Side-chain changes in a nanobody modelled against an anti-anti-sigma factor

The starting design is a 113-residue nanobody (VHH) that lies against a largely helical patch of an anti-anti-sigma factor from Streptomycetaceae. The target sequence may represent one domain of that protein. All structures here are computed, and every effect on binding is a judgement drawn from a model's rating of the predicted interface, with nothing measured. Residues are numbered sequentially along each chain, not by an antibody scheme.

Target sequence: MSQVSFAVRRGGGGAGPVVLALTGDIDRDESVVLAEAAASVGEGDRDLRVDLSGVRFMDSSGLHFLVALRNEAEARGARFSLSGVRPQAARLVRLVGLEDFLGLPPETRSA

Starting nanobody sequence: DVQLQASGGGSVQAGGSLRLSCVASQNLSSSYMMGWYRQVPGSQRERVALILLGTAVYAGSVEGRFTISRDNAKNSIYLQMNNLKPEDSAVYYCRAININDYWGQGTQVTVSS

This is the structural model for those sequences.
Amino acid sequence: MSQVSFAVRRGGGGAGPVVLALTGDIDRDESVVLAEAAASVGEGDRDLRVDLSGVRFMDSSGLHFLVALRNEAEARGARFSLSGVRPQAARLVRLVGLEDFLGLPPETRSA
Amino acid sequence: DVQLQASGGGSVQAGGSLRLSCVASQNLSSSYMMGWYRQVPGSQRERVALILLGTAVYAGSVEGRFTISRDNAKNSIYLQMNNLKPEDSAVYYCRAININDYWGQGTQVTVSS
């Protein structure tokens, strides 16, 4: 059974986005860690970038987590973005049609 | 296996309303993402609305006009479609997704101007 962990970077002087980096596999058994991650970035006025470069697998709980973070950021007037999305997570996002909503970068042939 | 039965489609003039229903043949856990997708001939199915763990997400073209809801006690989801436009004409499919991926057979919505 895989575990997920997170790290938060806020940048010196309060400039730039808050970066939430996730590492490991995300499924519904990880709800406590994901709740802690959400709480750690759920306040303030800075934009949020979620770095998924360490995430090899996620399921619908992972998608829900990303949707919740995006909605919370939008509600406080901040921008939400993703980086480092690996193939399995990208396929899941596209499978359900959330690529535009979550801001998934074009796979390979983007302009 | 789970079977999804969509109903409620029909013909309506622009500006009208329709309510789609989708019933699952058995109880689905809350981990299932459930939603409505639509397809016009010659195109891929596109997401109209999706519920994941009680949170709804809409396509931009329907936001403010359509409302998805889920009634777990009845194993059902619904799509309330208001202020319908000709471009909403399509076959609408309900879908349930977790490890498994189930589709309903679709219901035709036709909006005439």
């Amino acid at each position: 059974m895989s575990q997920v962990s997170f790290a938060v970077r806020r940048g010196g002087g309060g400039a730039g986005p808050v970066v939430l980096a996730l590492t490991g596999d995300i499924d519904r058994d990880e709800s406590v860690v994901l709740a802690e991650a959400a709480a750690s970035v759920g306040e303030g006025d800075r934009d949020l970038r979620v770095d998924l470069s360490g995430v090899r697998f996620m399921d619908s709980s992972g998608l829900h987590f990303l949707v919740a973070l995006r909605n919370e950021a939008e509600a406080r007037g901040a921008r939400f973005s993703l980086s480092g999305v690996r193939p399995q997570a990208a396929r899941l996002v596209r499978l359900v049609g959330l690529e535009d909503f979550l801001g998934l970068p074009p796979e390979t042939r983007s302009a | 296996d789970v079977q999804l039965q969509a109903s409620g489609g029909g013909s309506v003039q622009a500006g009208g309303s329709l309510r789609l229903s989708c019933v699952a043949s058995q109880n689905l856990s809350s981990s299932y993402m459930m939603g409505w997708y639509r397809q016009v001939p010659g195109s891929q199915r596109e997401r109209v609305a999706l519920i994941l763990l009680g949170t709804a997400v809409y396509a931009g073209s329907v936001e403010g006009r359509f409302t998805i809801s889920r009634d777990n006690a009845k194993n059902s989801i619904y799509l309330q479609m208001n202020n319908l436009k000709p471009e909403d004409s399509a076959v609408y499919y309900c879908r349930a997704i977790n490890i498994n991926d189930y589709w309903g057979q679709g219901t035709q919505v036709t909006v005439s101007s």

In CDR1 of the nanobody, S31 makes a backbone hydrogen bond to target S60, and M33 rests against target S60, L63 and V96. Framework residues Y37 and R47 hydrogen-bond to the backbone of target V96 and G97, respectively, with Y37 also touching V96 and R47 touching G97 and L98. In CDR2, L50 meets target V96 and L98, L52 meets L63 and H64, and V57 meets V67, L98 and F101. Nanobody L53 lies against target H64, to which T55 makes a hydrogen bond. In CDR3, R95 hydrogen-bonds to the backbone of target L95, and I97 contacts target V96.

Each mutant changes the nanobody and is compared with the baseline, the best design up to that point. The starting design is the first baseline.

The L53I change in CDR2 is predicted to impair binding. The original leucine lies against target H64, whereas the mutant cannot be placed on the target with confidence. Isoleucine is equally hydrophobic but branches closer to the backbone, which may suit this version of the loop less well, although the contacts do not establish a cause. L53 stays.

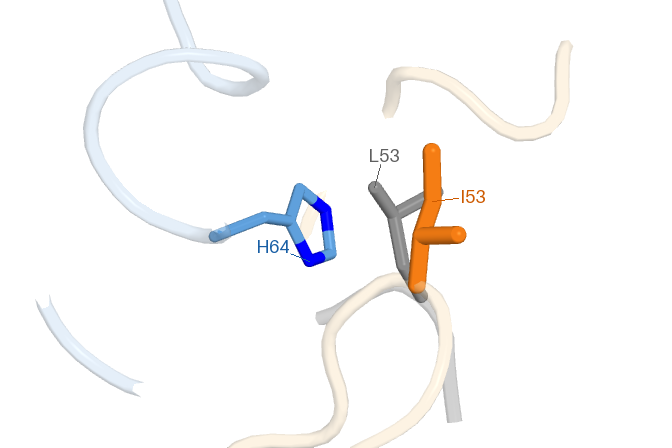
L53I beside target H64, with the old side chain in gray, the new one in orange and the target in blue. The close-ups each come from a single predicted structure, whose polar contacts are dashed; only those that persist from model to model count as bonds in the text.

With T55W, also in CDR2, predicted affinity falls sharply. Threonine supplies a hydrogen bond to target H64, and the tryptophan mutant has no reliable docked arrangement. Replacing a small hydroxyl-bearing side chain with a large double ring probably removes that bond and may crowd the target helix. The change is discarded.

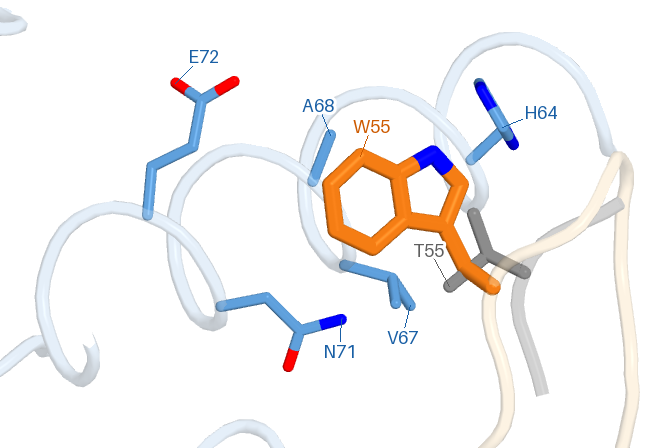
T55W with target H64, V67, A68, N71 and E72.

L50H makes the nanobody a much poorer predicted binder. The CDR2 leucine sits against target V96 and L98, and with histidine the model settles on no dependable complex. A polar ring is plausibly a poor partner for these two aliphatic side chains, which offer it no hydrogen bonds. The baseline is unchanged.

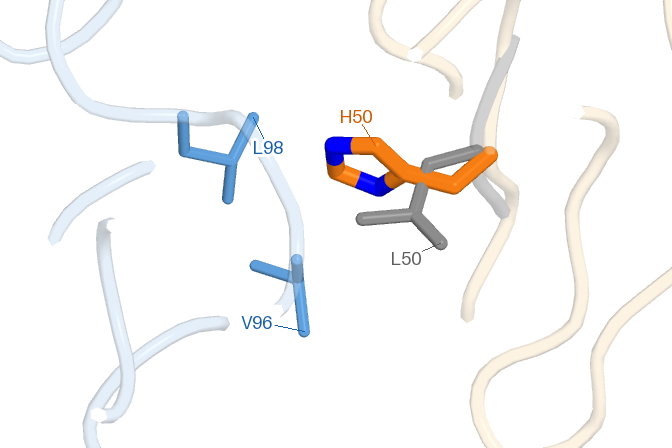
L50H, laid onto the earlier design's pose, with target V96 and L98.

The CDR1 mutant S31L is far less likely to bind, by the model. Serine makes a backbone hydrogen bond to target S60, while the mutant's position on the target is uncertain. Leucine retains the backbone groups, so the likelier difficulty is a wholly nonpolar side chain in a polar part of the site. It is not carried forward.

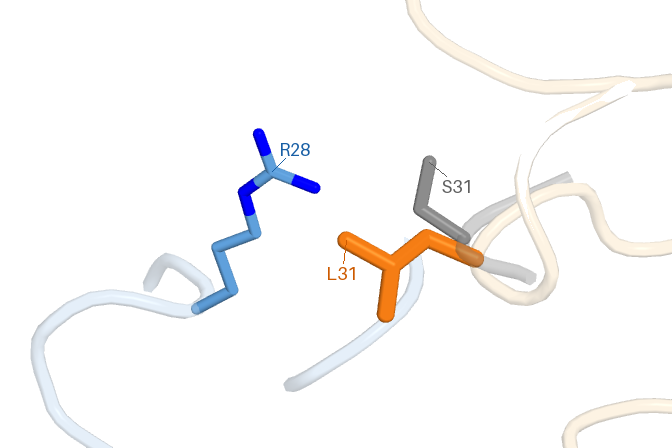
S31L, laid onto the earlier design's pose, near target R28.

When S31D and L50I are made together, predicted binding is improved. D31 keeps the backbone hydrogen bond to target S60 and adds a salt bridge to R28, in a target loop. I50 touches target L98, where leucine touched both V96 and L98. Nearby, nanobody L52 gains a contact with target S60 as M33 loses one. The charge pairing is an attractive explanation, but neither change is tested alone, so the credit cannot be assigned. This double mutant becomes the baseline.

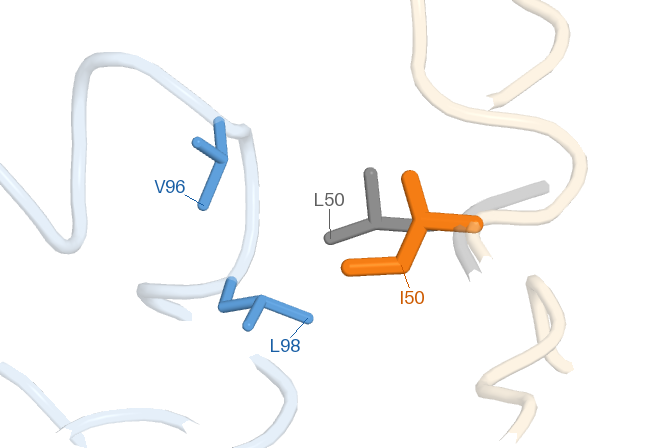
L50I with target V96 and L98.

Predicted affinity falls with A56T. Neither alanine nor threonine at this CDR2 position makes a persistent contact with the target, so the contacts do not explain the result. An indirect effect on the loop, between the contacting nanobody residues T55 and V57, is possible. A56 is retained.

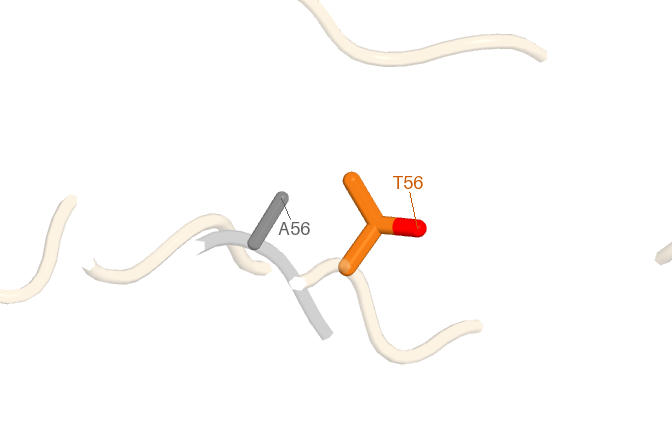
A56T, with no target residue close enough to be drawn.

V57I leaves predicted binding essentially unchanged. Isoleucine meets target V67, L98 and F101, just as valine does. This hydrophobic cluster appears to have room for an extra carbon without rewarding it, and the baseline keeps V57.

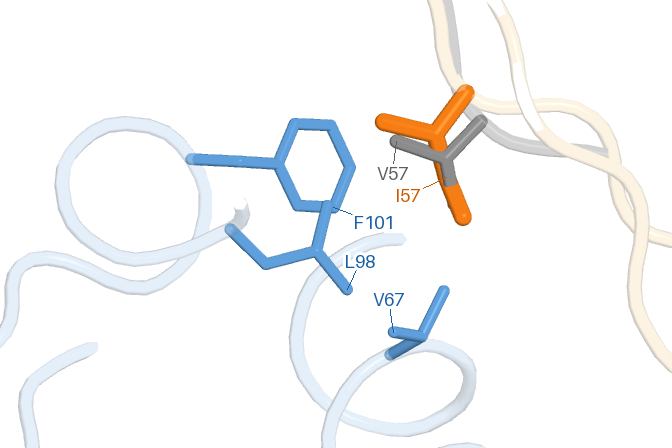
V57I with target V67, L98 and F101.

Combining L52D in CDR2 with D101S in CDR3 is predicted to impair binding severely. In the baseline, L52 lies across target S60, L63 and H64, while D101 only grazes target L95. The mutant yields no trustworthy placement. A carboxylate pressed against target L63 would be costly to strip of water, making L52D the more obvious suspect, but the two effects are not separated. Both changes are dropped.

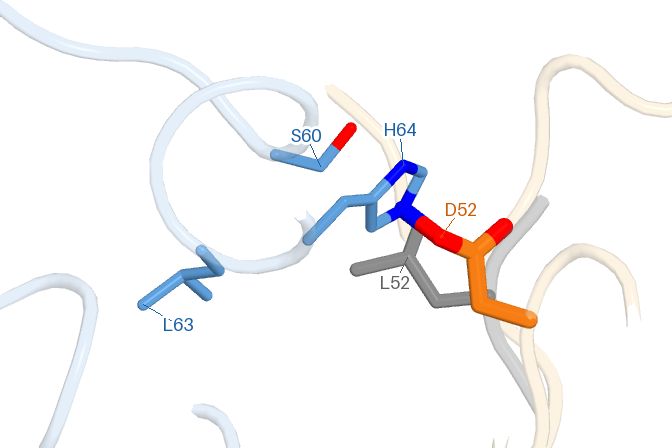
L52D with target S60, L63 and H64.

For I50E with V57A, predicted binding is greatly reduced. Baseline I50 and V57 both contact target L98, and V57 also reaches V67 and F101. The model cannot dock the mutant convincingly. Glutamate brings a charge to this hydrophobic surface and alanine covers less of it, so either change or both could be responsible. Neither is kept.

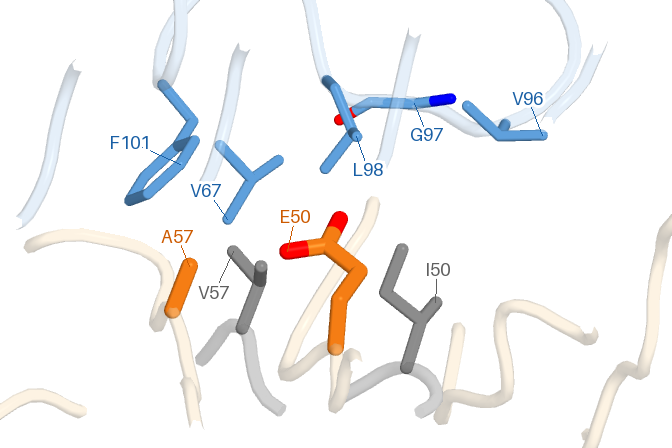
I50E and V57A with target V67, V96, G97, L98 and F101.

The D31E mutant is about as likely to bind as the baseline, by the model. Glutamate preserves the salt bridge to target R28 and the backbone hydrogen bond to S60, and its longer side chain also lies against R28. The added contact brings no evident benefit, which suggests that this position tolerates either length of acid. D31 remains.

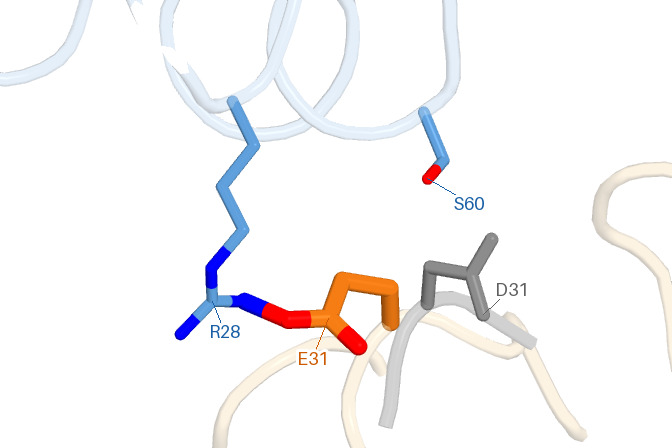
D31E with target R28 and S60.

The CDR3 pair I97W and D101G gives a far poorer predicted binder. Before the changes, I97 contacts target V96 and D101 brushes target L95. Afterwards, no well-defined complex emerges. Tryptophan may be too bulky for the space beside target V96, and glycine may loosen the loop, but this mutant cannot distinguish the two. The baseline stands.

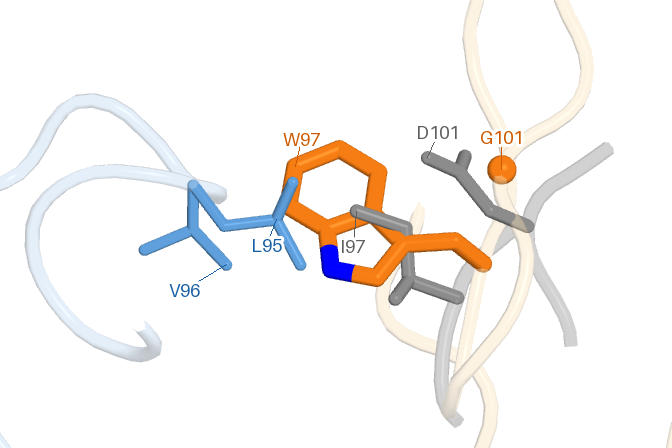
I97W and D101G with target L95 and V96.

Predicted affinity rises with R95K in CDR3. Lysine makes a hydrogen bond to the backbone of target L95, as arginine does, and keeps the positive charge. Elsewhere, the contact with target S60 passes from nanobody L52 back to M33. The smaller charged group may allow slightly different seating in this background, though the contacts give no clear reason for the gain. K95 enters the baseline.

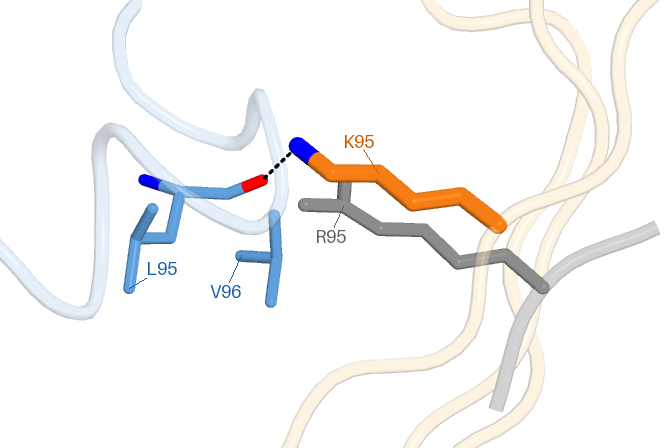
R95K with target L95 and V96.

L52I is predicted to improve binding. Leucine at this stage contacts target L63 and H64, and isoleucine keeps both while also reaching S60. Nanobody I50 meanwhile loses its contact with target L98. Since the two side chains share size and hydrophobicity, the gain probably reflects a better match of shape to the target helix. The mutant becomes the baseline.

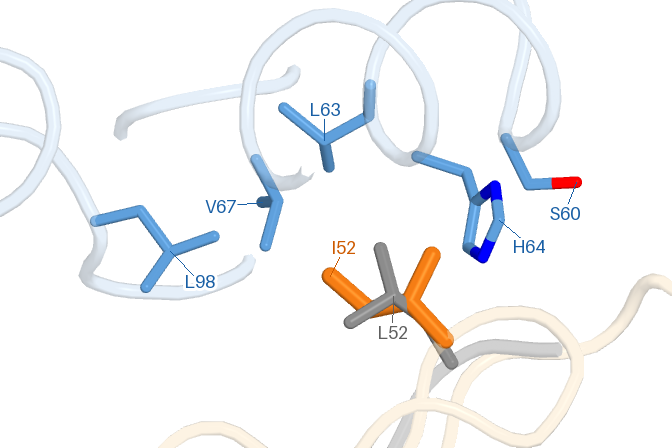
L52I with target S60, L63, H64, V67 and L98.

With I50L and I97F together, predicted affinity falls steeply. I50 touches target V96 in the current baseline, and leucine touches both V96 and L98. F97 meets target L95 and V96, as I97 now does, while nanobody L53 loses a contact with target S61. These modest shifts do not account for so large a drop. The aromatic ring may fit poorly, in keeping with the I97W double mutant, but the return to leucine could also contribute. Both isoleucines are retained.

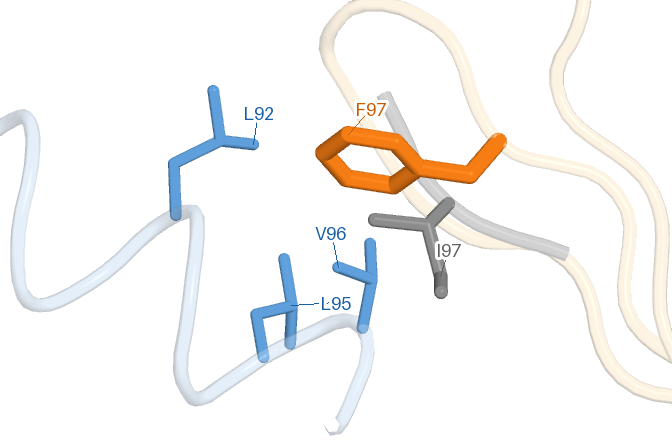
I97F with target L92, L95 and V96.

Predicted binding is about the same after D31Q. In the current baseline, D31 makes its backbone hydrogen bond to target S60 but no longer shows the salt bridge to R28. Glutamine keeps the backbone bond, adds a further hydrogen bond to S60 and lies against R28. A negative charge therefore seems dispensable here, and polarity better explains why aspartate, glutamate and glutamine are tolerated while leucine is not. The baseline keeps D31.

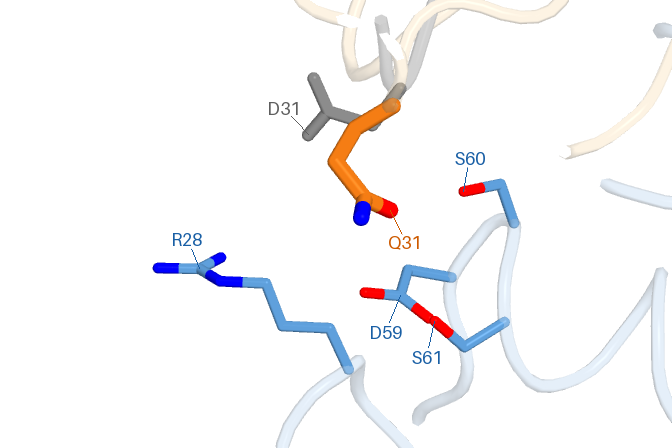
D31Q with target R28, D59, S60 and S61.

Making L53I together with K95R has no appreciable effect on predicted affinity. I53 keeps the leucine's contacts with target S61 and H64 and adds a backbone hydrogen bond to H64. R95 keeps the hydrogen bond to the backbone of target L95 and also rests against that residue, while nanobody I97 and D101 lose contact with it. Both I53 and R95 were the less favored option in earlier comparisons, so their effects apparently depend on the surrounding sequence. The pair is not adopted.

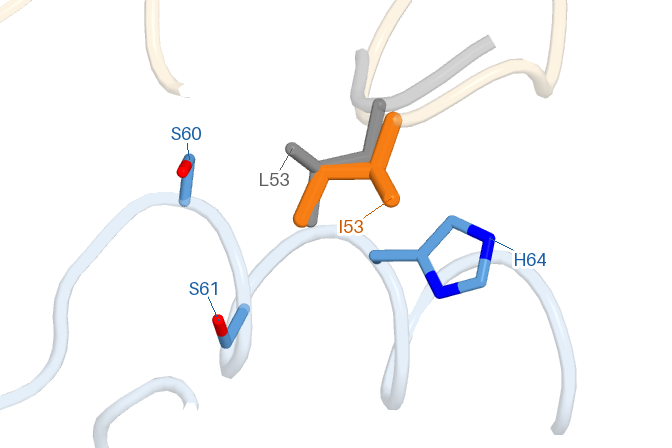
L53I with target S60, S61 and H64.

The CDR2 double mutant I52F and L53M is less likely to bind, by the model. F52 contacts target L63 and H64 but lacks the isoleucine's contact with S60, and M53 meets target S61 and H64 as leucine does. A flat ring may follow the helix less closely than isoleucine, although an effect of the more flexible methionine cannot be excluded. Neither change is carried forward.

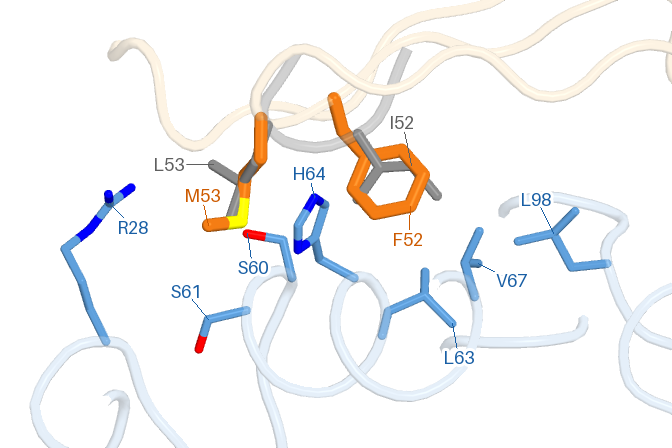
I52F and L53M with target R28, S60, S61, L63, H64, V67 and L98.

I97G alone sharply reduces predicted binding. Isoleucine covers target L95 and V96, and the glycine mutant has no convincing position on the target. Removing the side chain probably forfeits that hydrophobic contact and may make CDR3 more flexible. Taken with the two double mutants carrying aromatic residues here, this suggests a preference for a medium-sized aliphatic side chain. I97 stays.

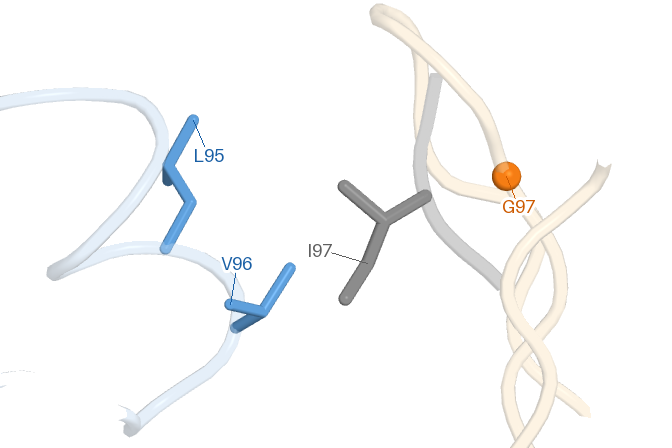
I97G with target L95 and V96.

The best design overall carries S31D, L50I, L52I and R95K. It is a much better predicted binder than the starting design, and its interface is modelled with confidence.

Final nanobody sequence: DVQLQASGGGSVQAGGSLRLSCVASQNLSSDYMMGWYRQVPGSQRERVAIIILGTAVYAGSVEGRFTISRDNAKNSIYLQMNNLKPEDSAVYYCKAININDYWGQGTQVTVSS

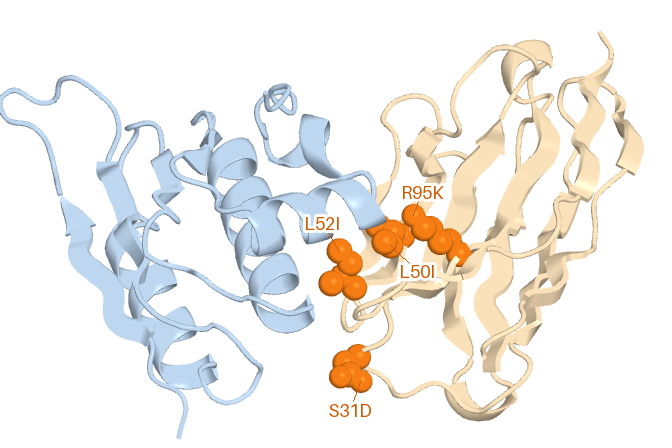
The whole final complex, with the target in pale blue, the nanobody in pale orange and the side chains that differ from the start as orange spheres.

The predictions favor a binder that covers the target's hydrophobic surface with medium-sized aliphatic side chains. Nanobody I52 lies against target S60, L63 and H64, I50 against V96, and I97 against L95 and V96. Valine or isoleucine at nanobody position 57 serves target V67, L98 and F101, and L53 meets target S61 and H64. Nanobody M33, Y37 and R47 also contribute contacts but are never varied.

Around this core, the predictions favor polar side chains: aspartate, glutamate or glutamine at nanobody position 31 near target R28 and S60, threonine at 55 for target H64, and a basic residue at 95 for the backbone of target L95, with lysine preferred in the one direct comparison. In the final model, nanobody I99 also makes a backbone hydrogen bond to target R91, and D101 touches target L95. The nanobody changes to avoid are leucine at 31, histidine at 50, tryptophan at 55, threonine at 56 and glycine at 97. Acidic residues at 50 or 52, aromatic rings at 52 or 97 and alanine at 57 also look unfavorable, though that evidence comes only from double mutants.